# A nanobody against a Micromonospora DUF2795 protein

The target, a DUF2795 domain-containing protein from Micromonospora: MATLVRQATPTSAHPPPTRAEKTLMTVTRTELAVHVEAAFTTGPATRDRILAHAAGSHARPEIIAVLQALPDKPYPTIRNLWYELGHVPIGS

The starting binder, a nanobody (VHH) of 116 residues: QVQLVESGGGLVQPRGSLRLSCAASGFTSSIYVMSWYRQAPGKEREMVSTIIIKSGYANYSDSVKGRFTISRDNAKNTVYLHMNSLKPEDTAVYYCNAIGKNGNPWGQGTQVTVSS

Structure prediction before any mutation:
């Protein structure tokens, strides 16, 4: 019985993403929620209210850019936000 | 890049008023949000007020609501913090911050001292 062993060669890896690239690639709904949940505690929130709460909680620029791109309309609940951000991964 | 220059800090009596300025230069059209923070000795830096540059929507910490007003002059690329009814508890270094496409810079800070 002949055994064929496929040698797994380590692929020549491209350099790992920089910290900034990883941060941008890992924008998730979980991280967004940390920054925007407080905007909804009194009810519906506008885009400006969501942005102000996120900025006040020290949200990184990538989070602010995602929120700035939202349609300028009221959001009845945080779930309405996820409907607009369906392309953003949920994350942890 | 964006640079921020703060001014207007000083010594003021309780119940007095001050106006802080934060002038932005560089790629200022990329700025989404500007904020004032403060740090008192032995305390963590805390948010004071935030303004959305495009709309003028402003938010305030509970400790300053009704006493402080943030405003903007987009023609001058400048944000102001109007501080009224000052208390000794407002004594801190005040920092300006901007968040935008071309960075998240901080100013050098301006000292506000409220004492009798």
């Amino acid at each position: 019985m002949a055994t064929l062993v496929r040698q797994a060669t380590p692929t020549s890896a491209h350099p790992p993403p920089t910290r900034a690239e990883k941060t941008l690639m890992t924008v998730t709904r979980t991280e967004l929620a940390v920054h925007v949940e407080a905007a909804f505690t009194t009810g519906p929130a506008t885009r400006d209210r969501i942005l102000a709460h996120a900025a006040g909680s020290h949200a990184r620029p990538e989070i602010i850019a995602v929120l700035q791109a939202l349609p300028d309309k009221p959001y009845p609940t945080i779930r309405n936000l996820w409907y607009e951000l369906g392309h953003v991964p949920i994350g942890s | 890049q964006v640079q921020l220059v703060e001014s207007g800090g000083g010594l003021v009596q309780p119940r007095g008023s001050l106006r802080l300025s934060c002038a932005a230069s560089g790629f200022t059209s990329s700025i989404y949000v500007m904020s004032w923070y403060r740090q008192a000795p032995g305390k963590e830096r805390e948010m004071v007020s935030t303004i959305i540059i495009k709309s003028g929507y402003a938010n305030y910490s509970d400790s300053v609501k009704g006493r402080f007003t943030i405003s903007r002059d987009n023609a001058k690329n400048t944000v102001y913090l109007h501080m009224n009814s000052l208390k000794p508890e407002d004594t801190a270094v005040y920092y300006c911050n901007a968040i935008g496409k071309n960075g998240n810079p901080w100013g050098q800070g301006t000292q506000v001292t409220v004492s009798s």

Residues are numbered sequentially along each chain, not by an antibody scheme. Every structure and binding effect described here was a computational prediction, not a measurement.

The starting binder sat on two target helices and the loop between them. The first helix presented the charged Asp48 and Arg49, followed by a nonpolar stretch of Leu51, Ala52 and Ala55. The loop supplied His58, and the second helix Pro61, Ile64, Ala65 and Gln68. The binder's CDR2 lay along the first helix, while CDR1 and CDR3 also reached the second. A script chose the mutations, and each mutant was compared with the template, the best design up to that point.

## CDR1 and CDR3 against the second helix

The first mutant carried Tyr32→Leu in CDR1, where the tyrosine had rested against the target's Ile64, Ala65 and Gln68. The computed verdict was strongly destabilizing for binding. No reliable pose emerged, so there were no new contacts to read. Leucine is nonpolar but shorter than tyrosine, and in this template it may have covered too little of the helix.

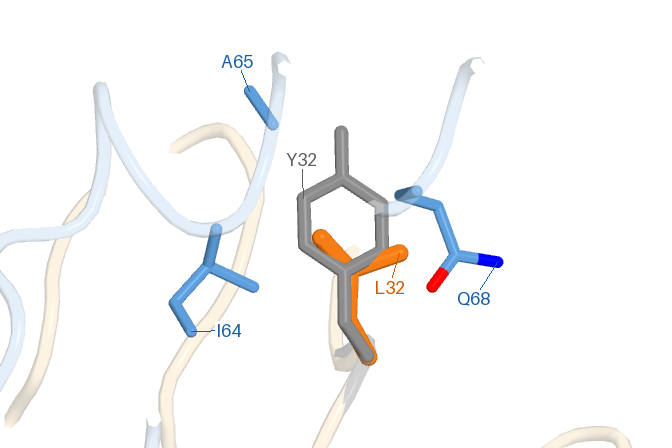
Tyr32→Leu laid onto the template's pose near the target's Ile64, Ala65 and Gln68, with the old side chain gray, the new one orange and target residues blue. Dashes in these pictures mark polar contacts in a single prediction; the text counts only contacts that most of the models share.

Next came Ile99→Leu in CDR3. The isoleucine had spanned both helices, touching the target's Ala55, Pro61 and Ile64. With leucine there, the binder was predicted to bind far less avidly, and it could not be placed with confidence. The two residues are isomers, but isoleucine branches closer to the backbone, so the result suggested that shape mattered here as well as hydrophobicity.

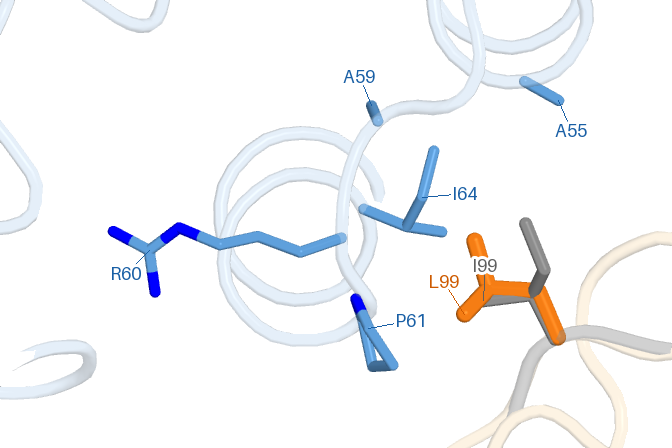
Ile99→Leu superimposed on the template's pose, with the target's Ala55, Pro61 and Ile64.

## CDR2 along the first helix

Ile52→Leu made the same exchange in CDR2, at a residue that had leaned on the target's Leu51 and Ala52. It was expected to weaken binding. The leucine kept Leu51 but traded Ala52 for Asp48. Setting a nonpolar side chain beside a carboxylate, with nothing to offer the charge, was probably a poor return for the lost alanine contact.

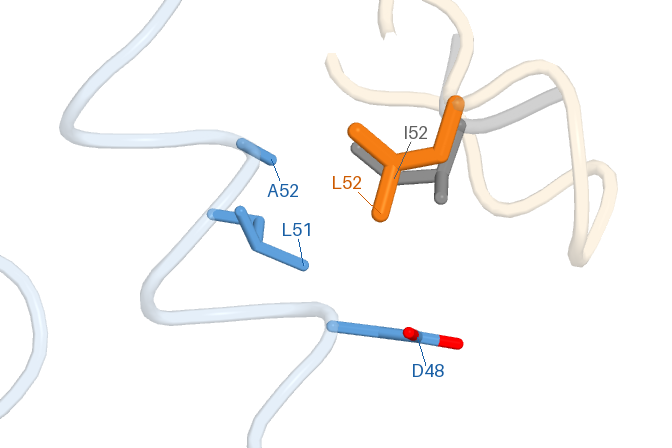
Ile52→Leu beside the target's Asp48, Leu51 and Ala52.

The following mutant combined Ile52→Trp with Tyr57→Arg. Besides the isoleucine's contacts with Leu51 and Ala52, it put at stake the tyrosine's with the target's Asp48, Arg49 and Ala52. With both in place, modelled binding was weaker than for the template, and the pose was uncertain. Tryptophan may have crowded the helix, or the new arginine may have been repelled by Arg49; the two effects could not be separated.

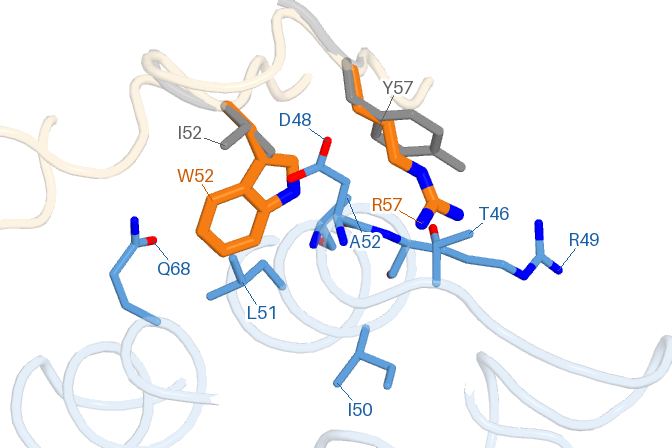
Ile52→Trp and Tyr57→Arg on the template's pose, near the target's Asp48, Arg49, Leu51 and Ala52.

Ser55→Lys replaced a small CDR2 residue that had formed a hydrogen bond with the target's Asp48. Predicted affinity turned out much lower, with no dependable pose. Lysine can pair with aspartate, but only if its charged tip lands in the right place. Its long chain may have overshot a partner that serine reached directly, and the target's positive Arg47 was also nearby.

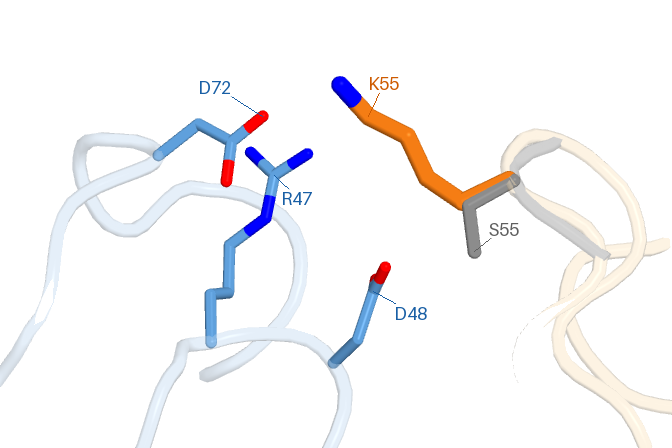
Ser55→Lys on the template's pose, with the target's Arg47, Asp48 and Asp72.

Ser55→Thr and Tyr57→Asn were then made together, altering the serine bonded to Asp48 and the ring that lay over Asp48, Arg49 and Ala52. In the model, this binder plausibly bound far worse. It had no convincing placement on the target. Threonine kept a hydroxyl, whereas asparagine gave up the broad aromatic surface, which made position 57 a natural suspect. Threonine's extra methyl group could equally have interfered.

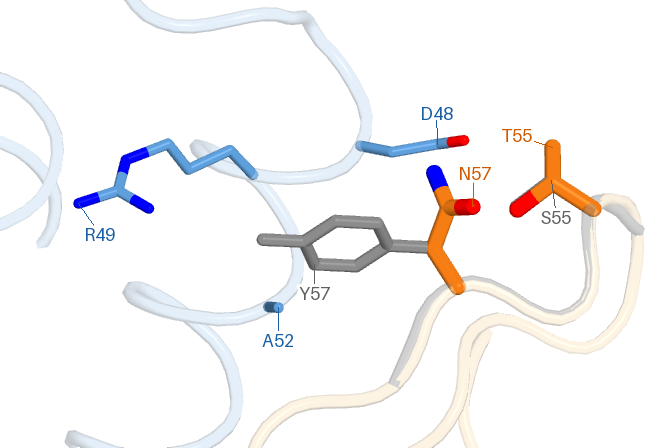
Ser55→Thr and Tyr57→Asn overlaid on the template's pose at the target's Asp48, Arg49 and Ala52.

## Around the target's connecting loop

Another mutant paired Asn59→Met in CDR2 with Asn104→Arg in CDR3. Asn59 had only grazed the target's Ala52 and His53, while Asn104 had sat against Pro61. The pair was computed to be stabilizing for binding, and this mutant became the template.

Met59 now made proper contact with Ala52 and His53. Arg104 left Pro61 to lie against the target's His58 and form hydrogen bonds with the backbone of Ala55 and Ala59. Both changes made chemical sense: methionine is flexible enough to settle onto a shallow surface, and arginine can donate to the free carbonyls at the end of a helix. Neither was tested alone, so the gain belonged to the pair.

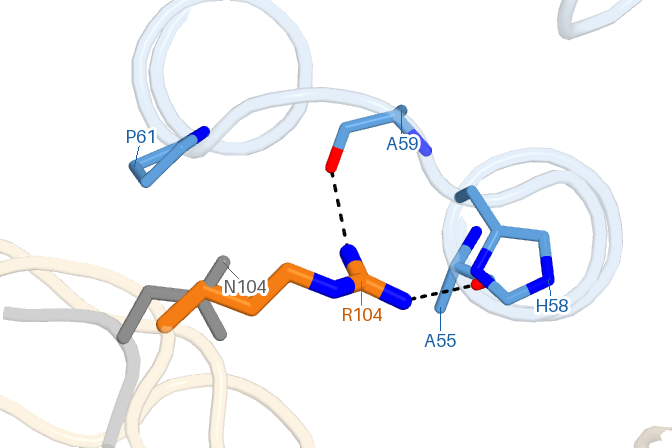
Asn104→Arg with the target's Ala55, His58, Ala59 and Pro61.

On this template, Tyr32→Leu was combined with Gly103→Leu. Tyr32 still touched the target's Ile64, Ala65 and Gln68, and Gly103 in CDR3 just brushed Pro61. The prediction was that this binder might well bind more avidly, and both mutations were carried forward.

Leu32 kept Ile64 and Gln68 but lost Ala65, and Leu103 was as marginal against Pro61 as the glycine had been. Other contacts changed around the loop. The binder's Tyr37 gained a hydrogen bond to the backbone of the target's Gly56, while Arg104 exchanged its backbone bond to Ala55 for one to His58 and settled against Ala59. The mutated residues' own contacts did not explain the gain, which may have come from this reseating. Tyr32→Leu had been very damaging alone in the starting design, so its cost evidently depended on the rest of the binder.

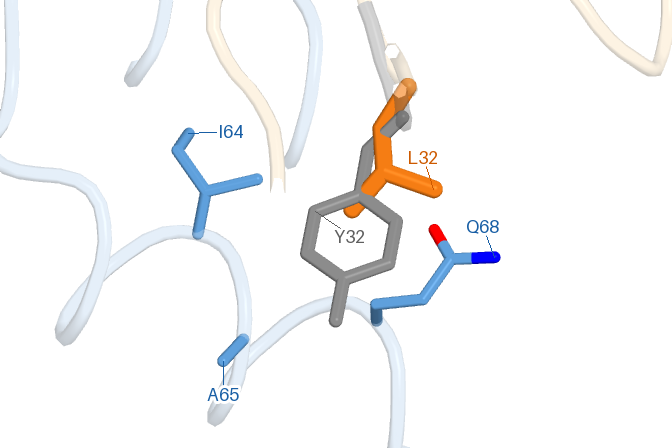
Tyr32→Leu against the target's Ile64, Ala65 and Gln68.

## The binder's face over Asp48 to Ala55

Ser55→Tyr and Tyr57→His again altered the serine bonded to the target's Asp48 and the tyrosine covering Asp48, Arg49 and Ala52. Together they were expected to weaken binding severely. No trustworthy pose was found. A large ring may not have fitted where serine had, and histidine offered a smaller, more polar surface than tyrosine.

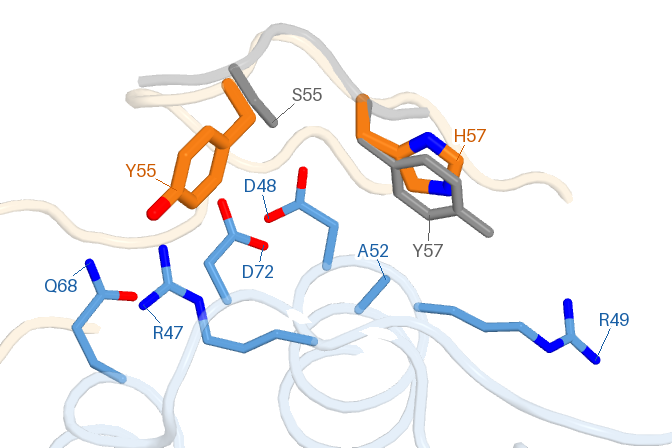
Ser55→Tyr and Tyr57→His on the template's pose, near the target's Arg47, Asp48, Arg49 and Ala52.

The next mutant joined Val33→Trp in CDR1 to Ser55→Tyr. The valine had touched the target's Ala55, and the serine had bonded to Asp48. With these in place, predicted binding was far weaker than for the template, and the binder's position was unresolved. Both mutations put bulky rings where small residues had sat close to the helix, so either could have held the surfaces apart.

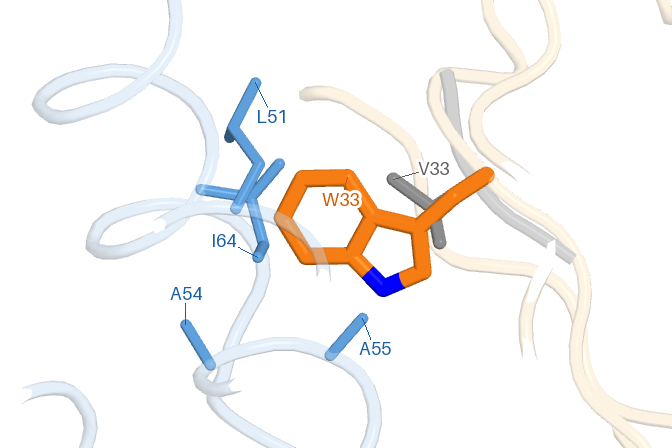
Val33→Trp on the template's pose, with the target's Leu51, Ala54, Ala55 and Ile64.

Ser35→Arg in CDR1 came with Ile99→Val. Ser35 had made only glancing contact with the target's Ala55, whereas Ile99 had bridged Ala55, Pro61 and Ile64. Computed affinity fell sharply, leaving no credible pose. Arginine may have brought too much bulk and charge to a tight spot, and valine, though branched like isoleucine, may have been too short to bridge the helices.

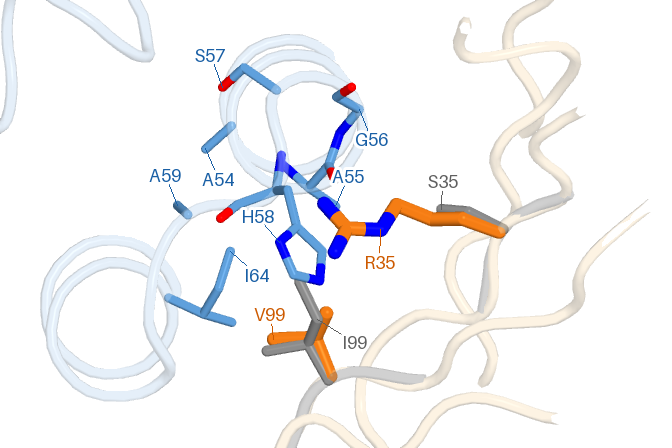
Ser35→Arg and Ile99→Val on the template's pose, around the target's Ala55, Gly56, His58 and Ile64.

## CDR2 and CDR1 near Arg49 and His53

Ile52→Glu introduced a negative charge at a residue that, in this template, touched the target's Asp48, Leu51 and Ala52. The model suggested that the mutant plausibly bound better, and it became the template.

Glu52 lay against Asp48 and Arg49 and formed a salt bridge with the arginine, which presumably outweighed the repulsion from the aspartate. The whole binder also shifted. Its Leu32 left Gln68 and gained the target's Arg47, Asp48 and Leu51; Val33 moved from Ala55 to Leu51 and Ala52; and Tyr37 lost its bond to Gly56. This single mutation was responsible for the gain, but the new seating may have contributed as much as the salt bridge.

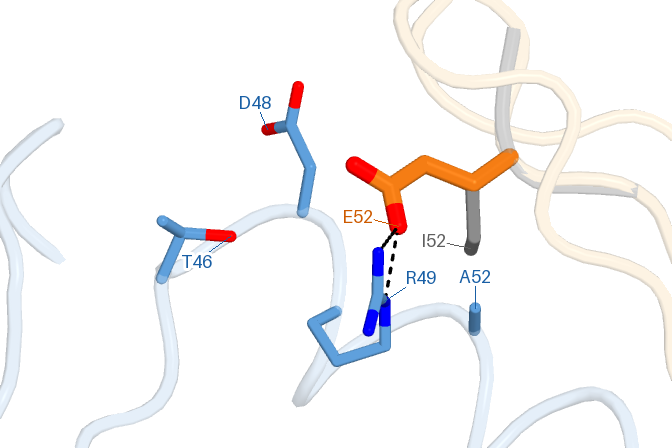
Ile52→Glu with the old binder laid onto the new pose, near the target's Thr46, Asp48, Arg49 and Ala52.

Glu52→Lys reversed the charge of the residue paired with the target's Arg49 and close to Asp48. The computed verdict was strongly destabilizing for binding, and no pose could be trusted. Lysine might have attracted Asp48, but it removed the salt bridge and would have faced a like charge in Arg49. This supported the inference that Arg49 was the more useful partner for position 52.

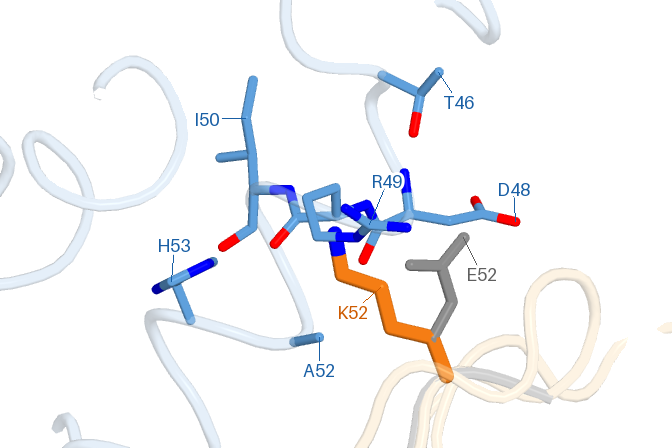
Glu52→Lys on the template's pose, with the target's Asp48, Arg49, Ala52 and His53.

Val33→Trp was then paired with Tyr57→Asp. In the shifted pose, Val33 touched the target's Leu51 and Ala52, and Tyr57 lay on Arg49 and His53, forming a hydrogen bond with the histidine. This binder was predicted to bind far less avidly, and it found no reliable seat. Aspartate could in principle have paired with Arg49, but any benefit was apparently outweighed by the loss of the ring, the bulk of tryptophan, or both.

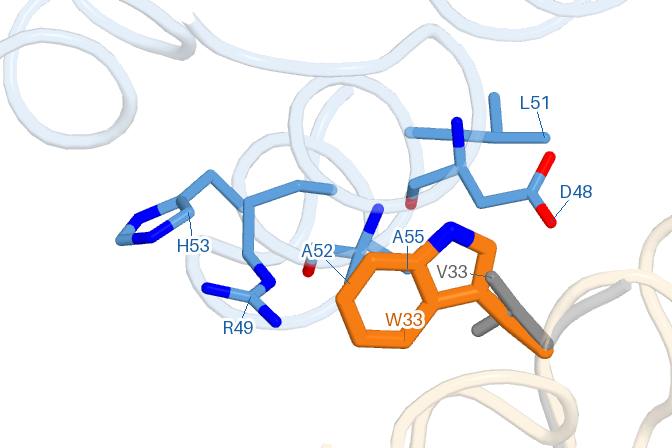
Val33→Trp on the template's pose, beside the target's Leu51, Ala52 and Ala55.

Ser55→Gly and Tyr57→Phe each removed a hydroxyl. By now Ser55 only skimmed the target's Arg49, while Tyr57 had its ring on Arg49 and His53 and its hydrogen bond to the latter. The pair was expected to leave binding about as it was, so the template was kept. Gly55 made no lasting contact, and Phe57 rested on Arg49, Ala52 and His53. In this pose the ring at 57 appeared to matter more than its hydrogen bond, and the serine seemed dispensable.

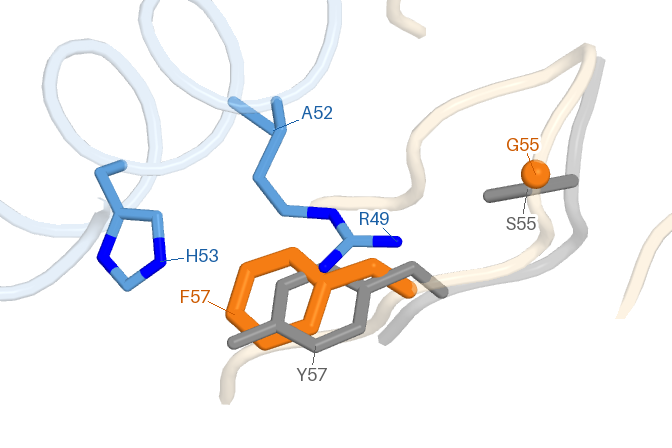
Ser55→Gly and Tyr57→Phe with the target's Arg49, Ala52 and His53.

Glu52→Phe and Tyr57→Ile made both of the binder's main contacts with the target's Arg49 nonpolar. The glutamate had supplied the salt bridge, and the tyrosine had also engaged His53. With both mutations in place, modelled binding was far weaker than for the template, with no confident placement. Losing the charge pair and the flat ring at 57 together was the likely reason, though their shares were unknown.

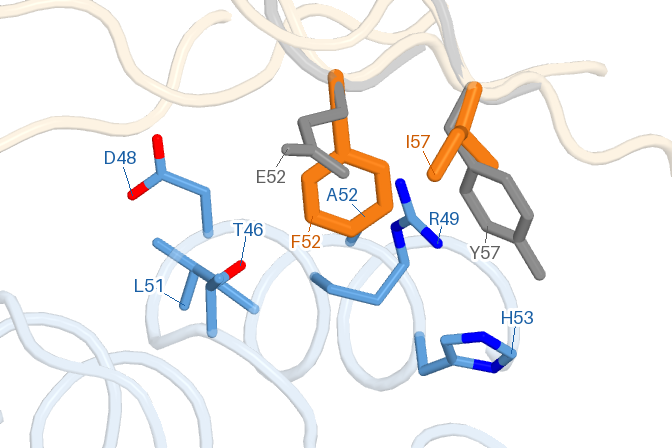
Glu52→Phe and Tyr57→Ile on the template's pose, near the target's Asp48, Arg49, Ala52 and His53.

## The resulting interface

The best design overall was the Ile52→Glu mutant, which also carried Tyr32→Leu, Asn59→Met, Gly103→Leu and Asn104→Arg.

Its sequence: QVQLVESGGGLVQPRGSLRLSCAASGFTSSILVMSWYRQAPGKEREMVSTIEIKSGYAMYSDSVKGRFTISRDNAKNTVYLHMNSLKPEDTAVYYCNAIGKNLRPWGQGTQVTVSS

It was predicted to bind far better than the starting nanobody, with a confidently modelled interface. After the shift, CDR3 had gathered around the target's Gln68, which formed hydrogen bonds with Arg104 and with the backbone of Gly100, Lys101 and Leu103. The framework residues Tyr37 and Met47 lay against the target's His58. Like charges remained close between binder Glu52 and target Asp48, and between binder Lys101 and target Arg47.

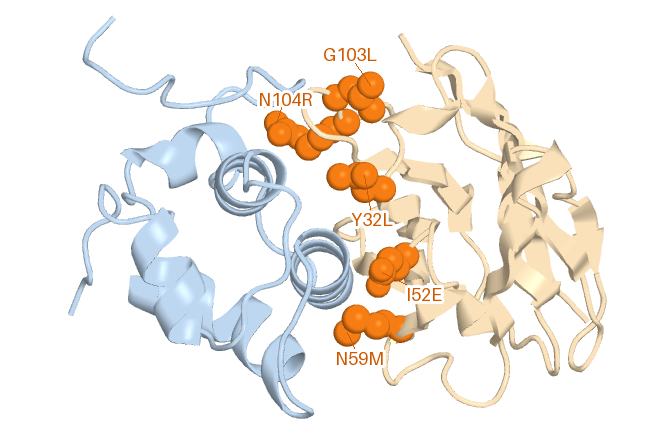
The final complex, with the target pale blue, the binder pale orange and the side chains that differ from the start as orange spheres.

## What this target wants from a binder

The predictions favored a binder that engaged the target's Arg49 with glutamate at position 52 and a flat aromatic ring, tyrosine or phenylalanine, at 57. They favored compact nonpolar residues over Leu51 and Ala52, supplied by Leu32 and Val33, with isoleucine at 99 reaching Leu51, Ile64 and Gln68. Methionine at 59 covered the target's His53 and Gly56, and arginine at 104 offered hydrogen bonding to Gln68. Those two were adopted only as a pair, as were Leu32 and Leu103.

The predictions disfavored lysine at 52 or 55, and leucine at 52 or 99 in the original pose. Every mutant with tryptophan at 33, a large residue at 55, or anything but tyrosine or phenylalanine at 57 also fared worse, although most carried a second mutation that could have shared the blame. Overall, the models favored small side chains where the binder lay close to the first helix, and charge where it had a specific partner within reach.